Side-chain variants of an antibody Fv against a plant peptidyl-prolyl isomerase

The site on this plant peptidyl-prolyl cis-trans isomerase posed a mixed chemical problem. Nonpolar side chains lay among basic residues, a histidine and exposed loop backbone, so a binder had to cover greasy surface without stranding polar groups away from water. Binding effects were estimated from computed models of the complex, and neither structures nor outcomes were measured.

Target sequence: MLWSLLGNFLALCASGYYDGTIFHRNIKGFMIQGGDPTGTGKGGTSIWGKKFNDEIRESLKHNARGVLSMANSGPNTNGSQFFITYGKQPHLNGLYTVFGRVIHGFEVLDLMEKTQTGTGDRPLAEIRINRVTIHANPLAG

Starting antibody Fv: VH: QVQLVQSGAEVKKPGASVKVSCKAFGYTDTDYTIHWVRQAPGQGLEWVGWILFGSGKTRYAQKFQGRVTMTRDTSISTAYMELSRLRSDDTAVYYCARLDLKGGMNLDSWGQGTMVTVSS VL: DIQMTQSPSSVSASVGDRVTIACQASQYIDEVLNWYQQRPGKAPQLLIYAASKLHSGVPSRFSGSGSGTDFTLTINSLQPEDFATYYCQQSDSYPLTFGGGTKLEIK

Residues were numbered sequentially along each chain, not by an antibody scheme. In the starting model, heavy-chain CDR-H3 lay against target Ile27, Phe30, Pro90, His91 and Leu95, while CDR-H2 covered the target loops bearing Pro75 and Leu95. Acidic antibody residues paired with target Arg25 and Lys88. Each variant was made from and compared with the reference, meaning the best design up to that round.

1. When it came to heavy-chain M105P, predicted binding got far worse. Met105 in CDR-H3 had rested against target Pro90 and His91, whereas the variant could not be placed reliably on the target. Proline shortens the side chain and restricts the backbone, which may have unsettled this version of the loop. The starting design remained the reference.

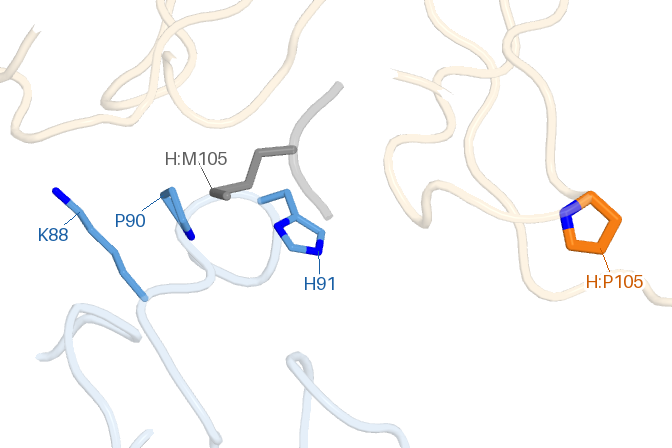
Heavy-chain M105P is overlaid on the earlier design's pose, with the old side chain gray, the new one orange, and target Lys88, Pro90 and His91 blue. The close-ups each come from a single predicted structure, whose polar contacts are dashed; the discussion ignores those that don't recur across predictions.

2. The finding for heavy-chain G104N was that predicted binding deteriorated sharply. Gly104 in CDR-H3 had only grazed target His91, and the asparagine variant gave no dependable model of the complex. Glycine permits backbone angles that other residues disfavor, so the starting loop may have relied on that freedom. The mutation was dropped.

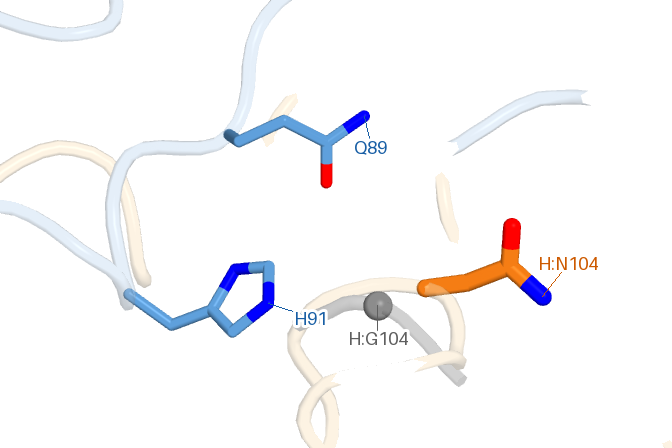
Heavy-chain G104N is shown with target Gln89 and His91.

3. Against the reference, the variant combining heavy-chain M105P and light-chain Y94N lost heavily on predicted affinity. Light-chain Tyr94 in CDR-L3 had made only marginal contact with target His91 and Asn93, and the variant's placement was uncertain. Because M105P alone had already fared badly, the effect of Y94N could not be separated. The pair was discarded.

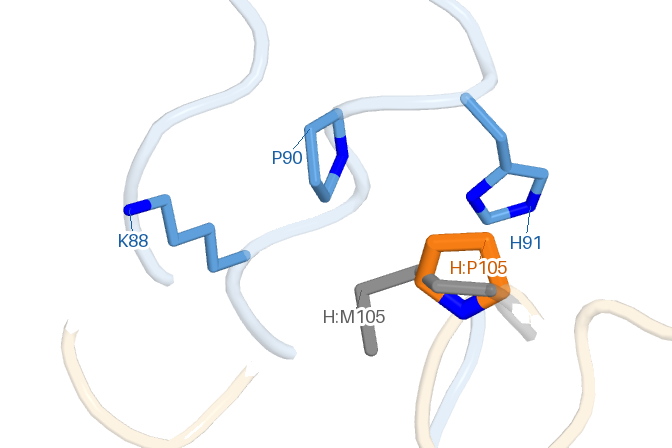
Heavy-chain M105P is shown with target Lys88, Pro90 and His91, with the variant overlaid on the earlier design's pose.

4. With heavy-chain M105N, modelled binding got worse. Asparagine is shorter and more polar than methionine and plausibly made a poorer partner for the rings of target Pro90 and His91, although no trustworthy pose was available to confirm this. Methionine stayed in the reference.

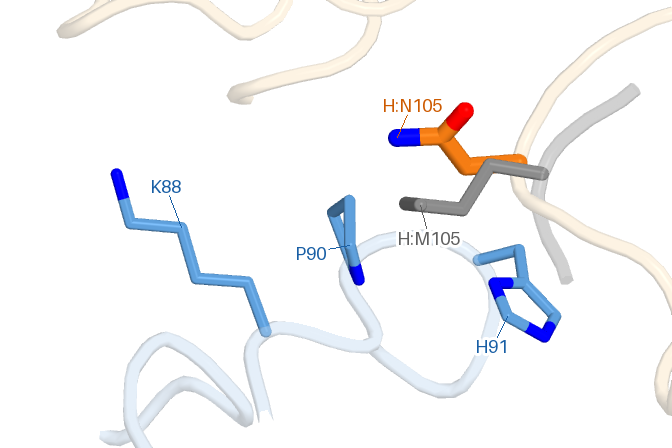
Heavy-chain M105N is shown with target Lys88, Pro90 and His91.

5. For heavy-chain G104Y, the result was a large deterioration in predicted binding. A bulky ring replaced the glycine beside target His91, and the variant's position on the target was unresolved. As in round 2, the starting loop seemed to accommodate a side chain poorly here, and glycine was retained.

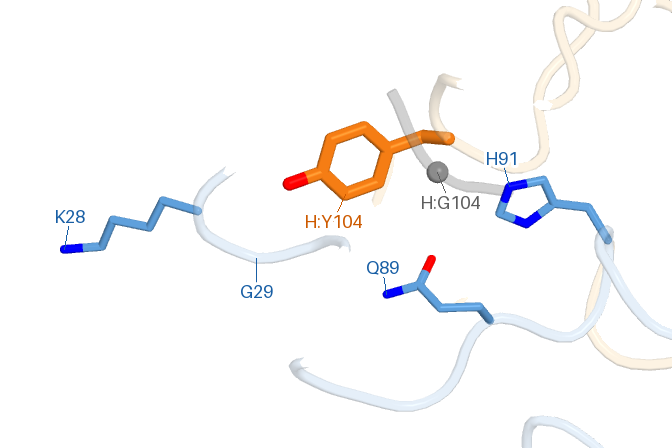
Heavy-chain G104Y is shown with target Lys28, Gly29, Gln89 and His91.

6. Against the reference, the heavy-chain D31E variant won on predicted affinity. This CDR-H1 position formed a salt bridge with target Arg25 both before and after the mutation, while heavy-chain Ser55 lost its contact with target Pro75. Glutamate's extra methylene may have let the same charge reach the arginine with better geometry. D31E was carried forward.

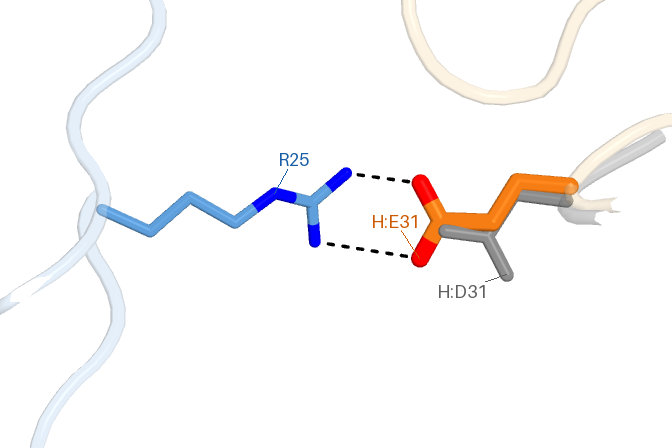
Heavy-chain D31E is shown with target Arg25.

7. When it came to heavy-chain L52Y, predicted binding stayed about where it was. Both side chains at this CDR-H2 position lay against target Leu95. Elsewhere, heavy-chain Ser55 gained contact with target Gly74, and light-chain Val32 lost contact with target Pro90. Aliphatic and aromatic surfaces apparently served similarly, and the reference kept leucine.

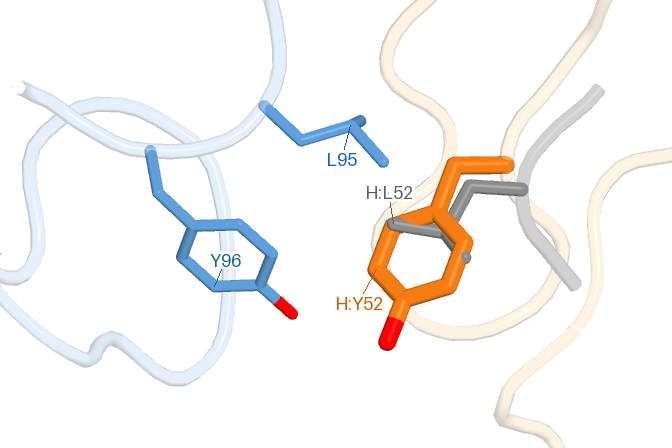
Heavy-chain L52Y is shown with target Leu95 and Tyr96.

8. The finding for heavy-chain G103K together with heavy-chain M105P was that predicted binding improved. In CDR-H3, Pro105 met target Pro90 and His91 as methionine had, and neither glycine nor lysine at position 103 touched the target consistently. The contacts therefore did not explain the gain. Proline had fared badly in rounds 1 and 3, but here it was accompanied by heavy-chain Lys103 and Glu31. One possibility was that replacing a flexible glycine and adding proline jointly favored a suitable loop shape. Neither mutation could be credited alone, and both entered the reference.

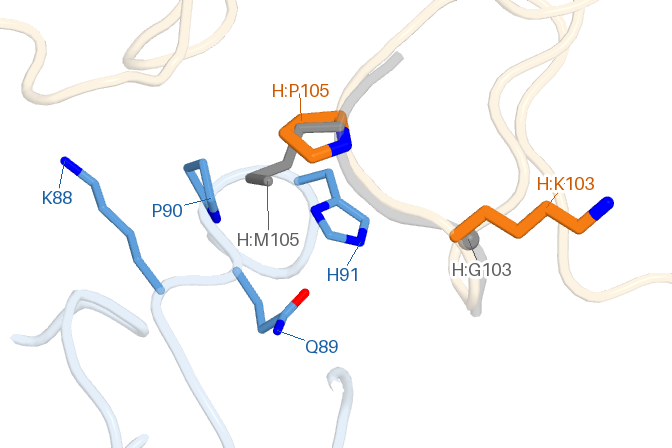
Heavy-chain G103K and M105P are shown with target Lys88, Gln89, Pro90 and His91.

9. Against the reference, the light-chain D30G variant lost on computed affinity. Asp30 in CDR-L1 had formed a salt bridge with target Lys88, whereas glycine made no persistent contact. Losing that charge pair was the likely cause, suggesting that light-chain Asp92, the lysine's other partner, could not fully compensate. The aspartate was retained.

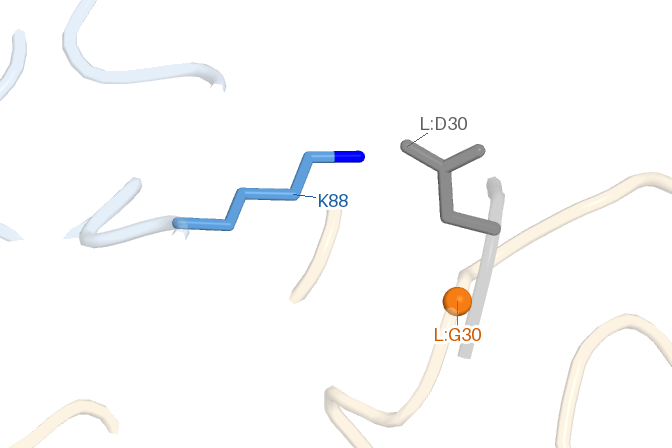
Light-chain D30G is shown with target Lys88.

10. With heavy-chain G104T, modelled binding was essentially unchanged. Threonine lost the glycine's glancing contact with target His91, but neighboring heavy-chain Lys103 gained a backbone hydrogen bond to that histidine. This tolerance contrasted with rounds 2 and 5, although both the substituted residue and the surrounding sequence differed. The mutation was not adopted.

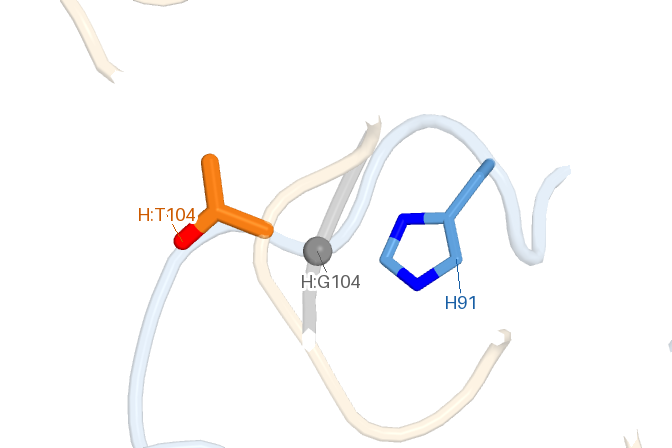
Heavy-chain G104T is shown with target His91.

11. For heavy-chain K57Q, the result was a large improvement in predicted binding. In the reference, Lys57 of CDR-H2 had rested on target Pro75 and hydrogen-bonded to the backbone of target Gly94. Glutamine preserved both interactions and also contacted target Leu95. A neutral amide is generally cheaper to shield from water than a charged amine, which may have suited this largely nonpolar patch. K57Q was carried forward.

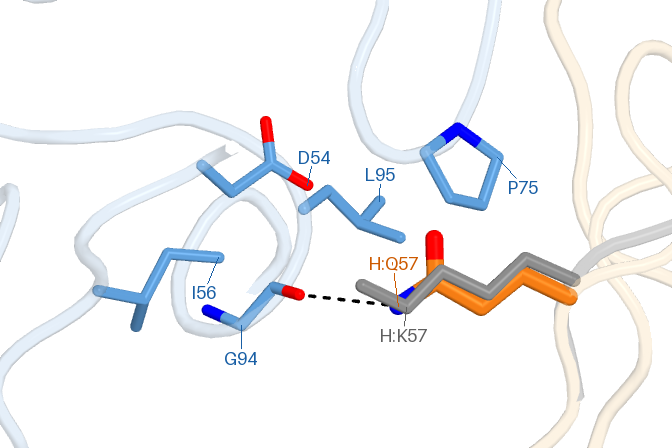
Heavy-chain K57Q is shown with target Asp54, Ile56, Pro75, Gly94 and Leu95.

12. Against the reference, the light-chain S91W variant lost by a wide margin on predicted affinity. Ser91 in CDR-L3 had scarcely reached target Pro90. Tryptophan pressed against target His91, but heavy-chain Leu101 lost its packing against target His91 and Leu92. The large indole probably crowded CDR-H3 out of a more valuable arrangement. Serine was retained.

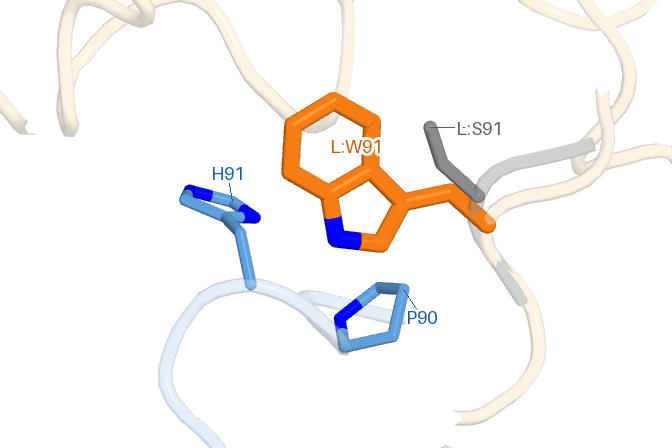
Light-chain S91W is shown with target Pro90 and His91.

13. When heavy-chain G104T was made in the reference that now carried K57Q, predicted binding stayed about level. Threonine again had no lasting target contact, and heavy-chain Lys103 again gained a backbone hydrogen bond to target His91. This time heavy-chain Leu101 also lost contact with target Leu92. The gains and losses may have cancelled, and the reference was unchanged.

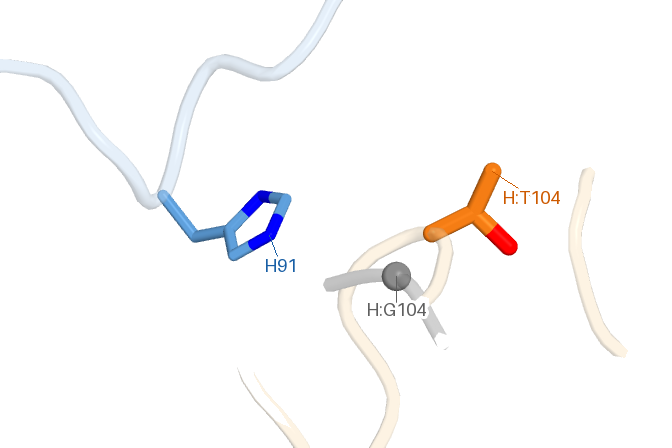
Heavy-chain G104T is shown beside target His91.

14. The finding for heavy-chain Q57Y was that expected binding deteriorated severely. Tyrosine kept the contacts with target Pro75 and Leu95, reached target Gly74 and hydrogen-bonded to target Asp54. Heavy-chain Arg59 also gained a salt bridge with target Glu58. However, the hydrogen bond to the backbone of target Gly94, which both lysine and glutamine had made, disappeared. That loss, or the cost of fitting a rigid ring, may have outweighed the added contacts. Glutamine stayed.

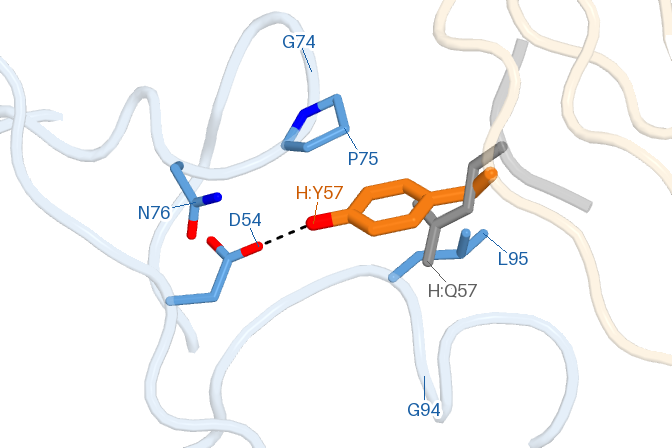
Heavy-chain Q57Y is shown with target Asp54, Gly74, Pro75, Asn76, Gly94 and Leu95.

15. Against the reference, the heavy-chain P105I variant lost heavily on predicted affinity. Isoleucine touched target Pro90 and His91 just as proline had, so the contacts offered no explanation. In the loop containing heavy-chain Lys103, proline may have supplied a backbone constraint that a branched nonpolar residue could not. Proline was retained.

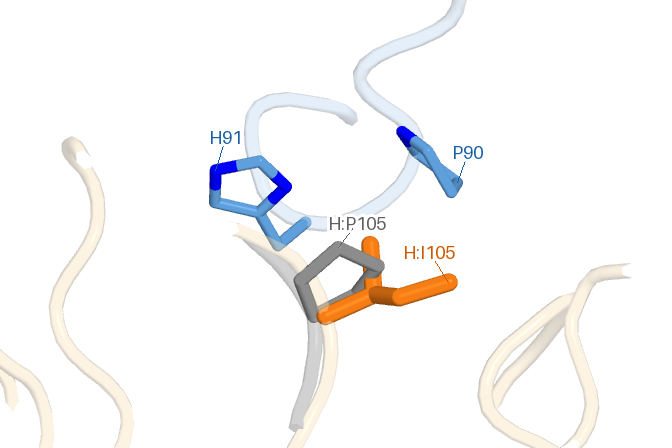
Heavy-chain P105I is shown with target Pro90 and His91.

The best design overall was the reference established in round 11, carrying heavy-chain D31E, K57Q, G103K and M105P with an unchanged light chain. Its predicted binding was far better than that of the starting design, and its interface was modelled with confidence.

Final antibody Fv: VH: QVQLVQSGAEVKKPGASVKVSCKAFGYTDTEYTIHWVRQAPGQGLEWVGWILFGSGQTRYAQKFQGRVTMTRDTSISTAYMELSRLRSDDTAVYYCARLDLKKGPNLDSWGQGTMVTVSS VL: DIQMTQSPSSVSASVGDRVTIACQASQYIDEVLNWYQQRPGKAPQLLIYAASKLHSGVPSRFSGSGSGTDFTLTINSLQPEDFATYYCQQSDSYPLTFGGGTKLEIK

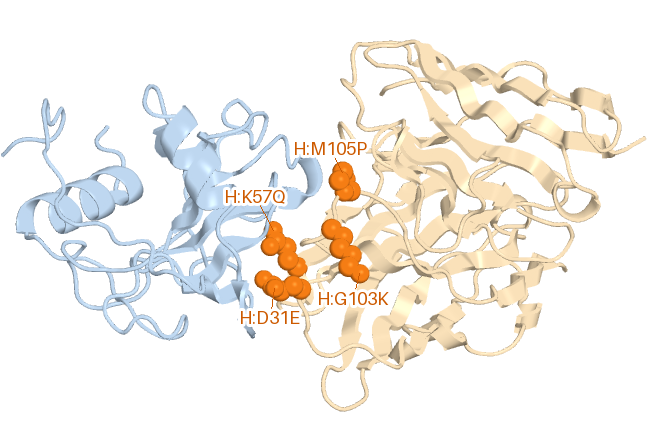
The whole final complex is shown with the target pale blue, the antibody pale orange, and side chains that differ from the start as orange spheres.

Taken together, the predictions favored a nonpolar core flanked by acids matched to the target's basic residues. Heavy-chain Leu99, Leu101 and Pro105 covered the target stretch from Pro90 to Leu92, with Leu101 adding a backbone hydrogen bond to target His91. Heavy-chain Trp50, Leu101 and either leucine or tyrosine at position 52 covered target Leu95, while heavy-chain Lys102, which was never varied, lay against target Ile27 and Phe30. Glutamate was preferred to aspartate at heavy-chain position 31, opposite target Arg25, and light-chain Asp30 and Asp92 paired with target Lys88. At heavy-chain position 57, the models favored a neutral, flexible amide that could fit against target Pro75 and Leu95 while bonding to the Gly94 backbone.

The predictions disfavored removing the acid at light-chain position 30, or placing a large aromatic ring at light-chain position 91 or heavy-chain position 57, even when it added contacts. Preferences within CDR-H3 depended on context. Proline at heavy-chain position 105 was favored only in designs that also had heavy-chain Lys103 and Glu31, and asparagine and isoleucine fared poorly there. Nothing tested surpassed glycine at heavy-chain position 104, so the models supported keeping Lys103, Gly104 and Pro105 together as a unit.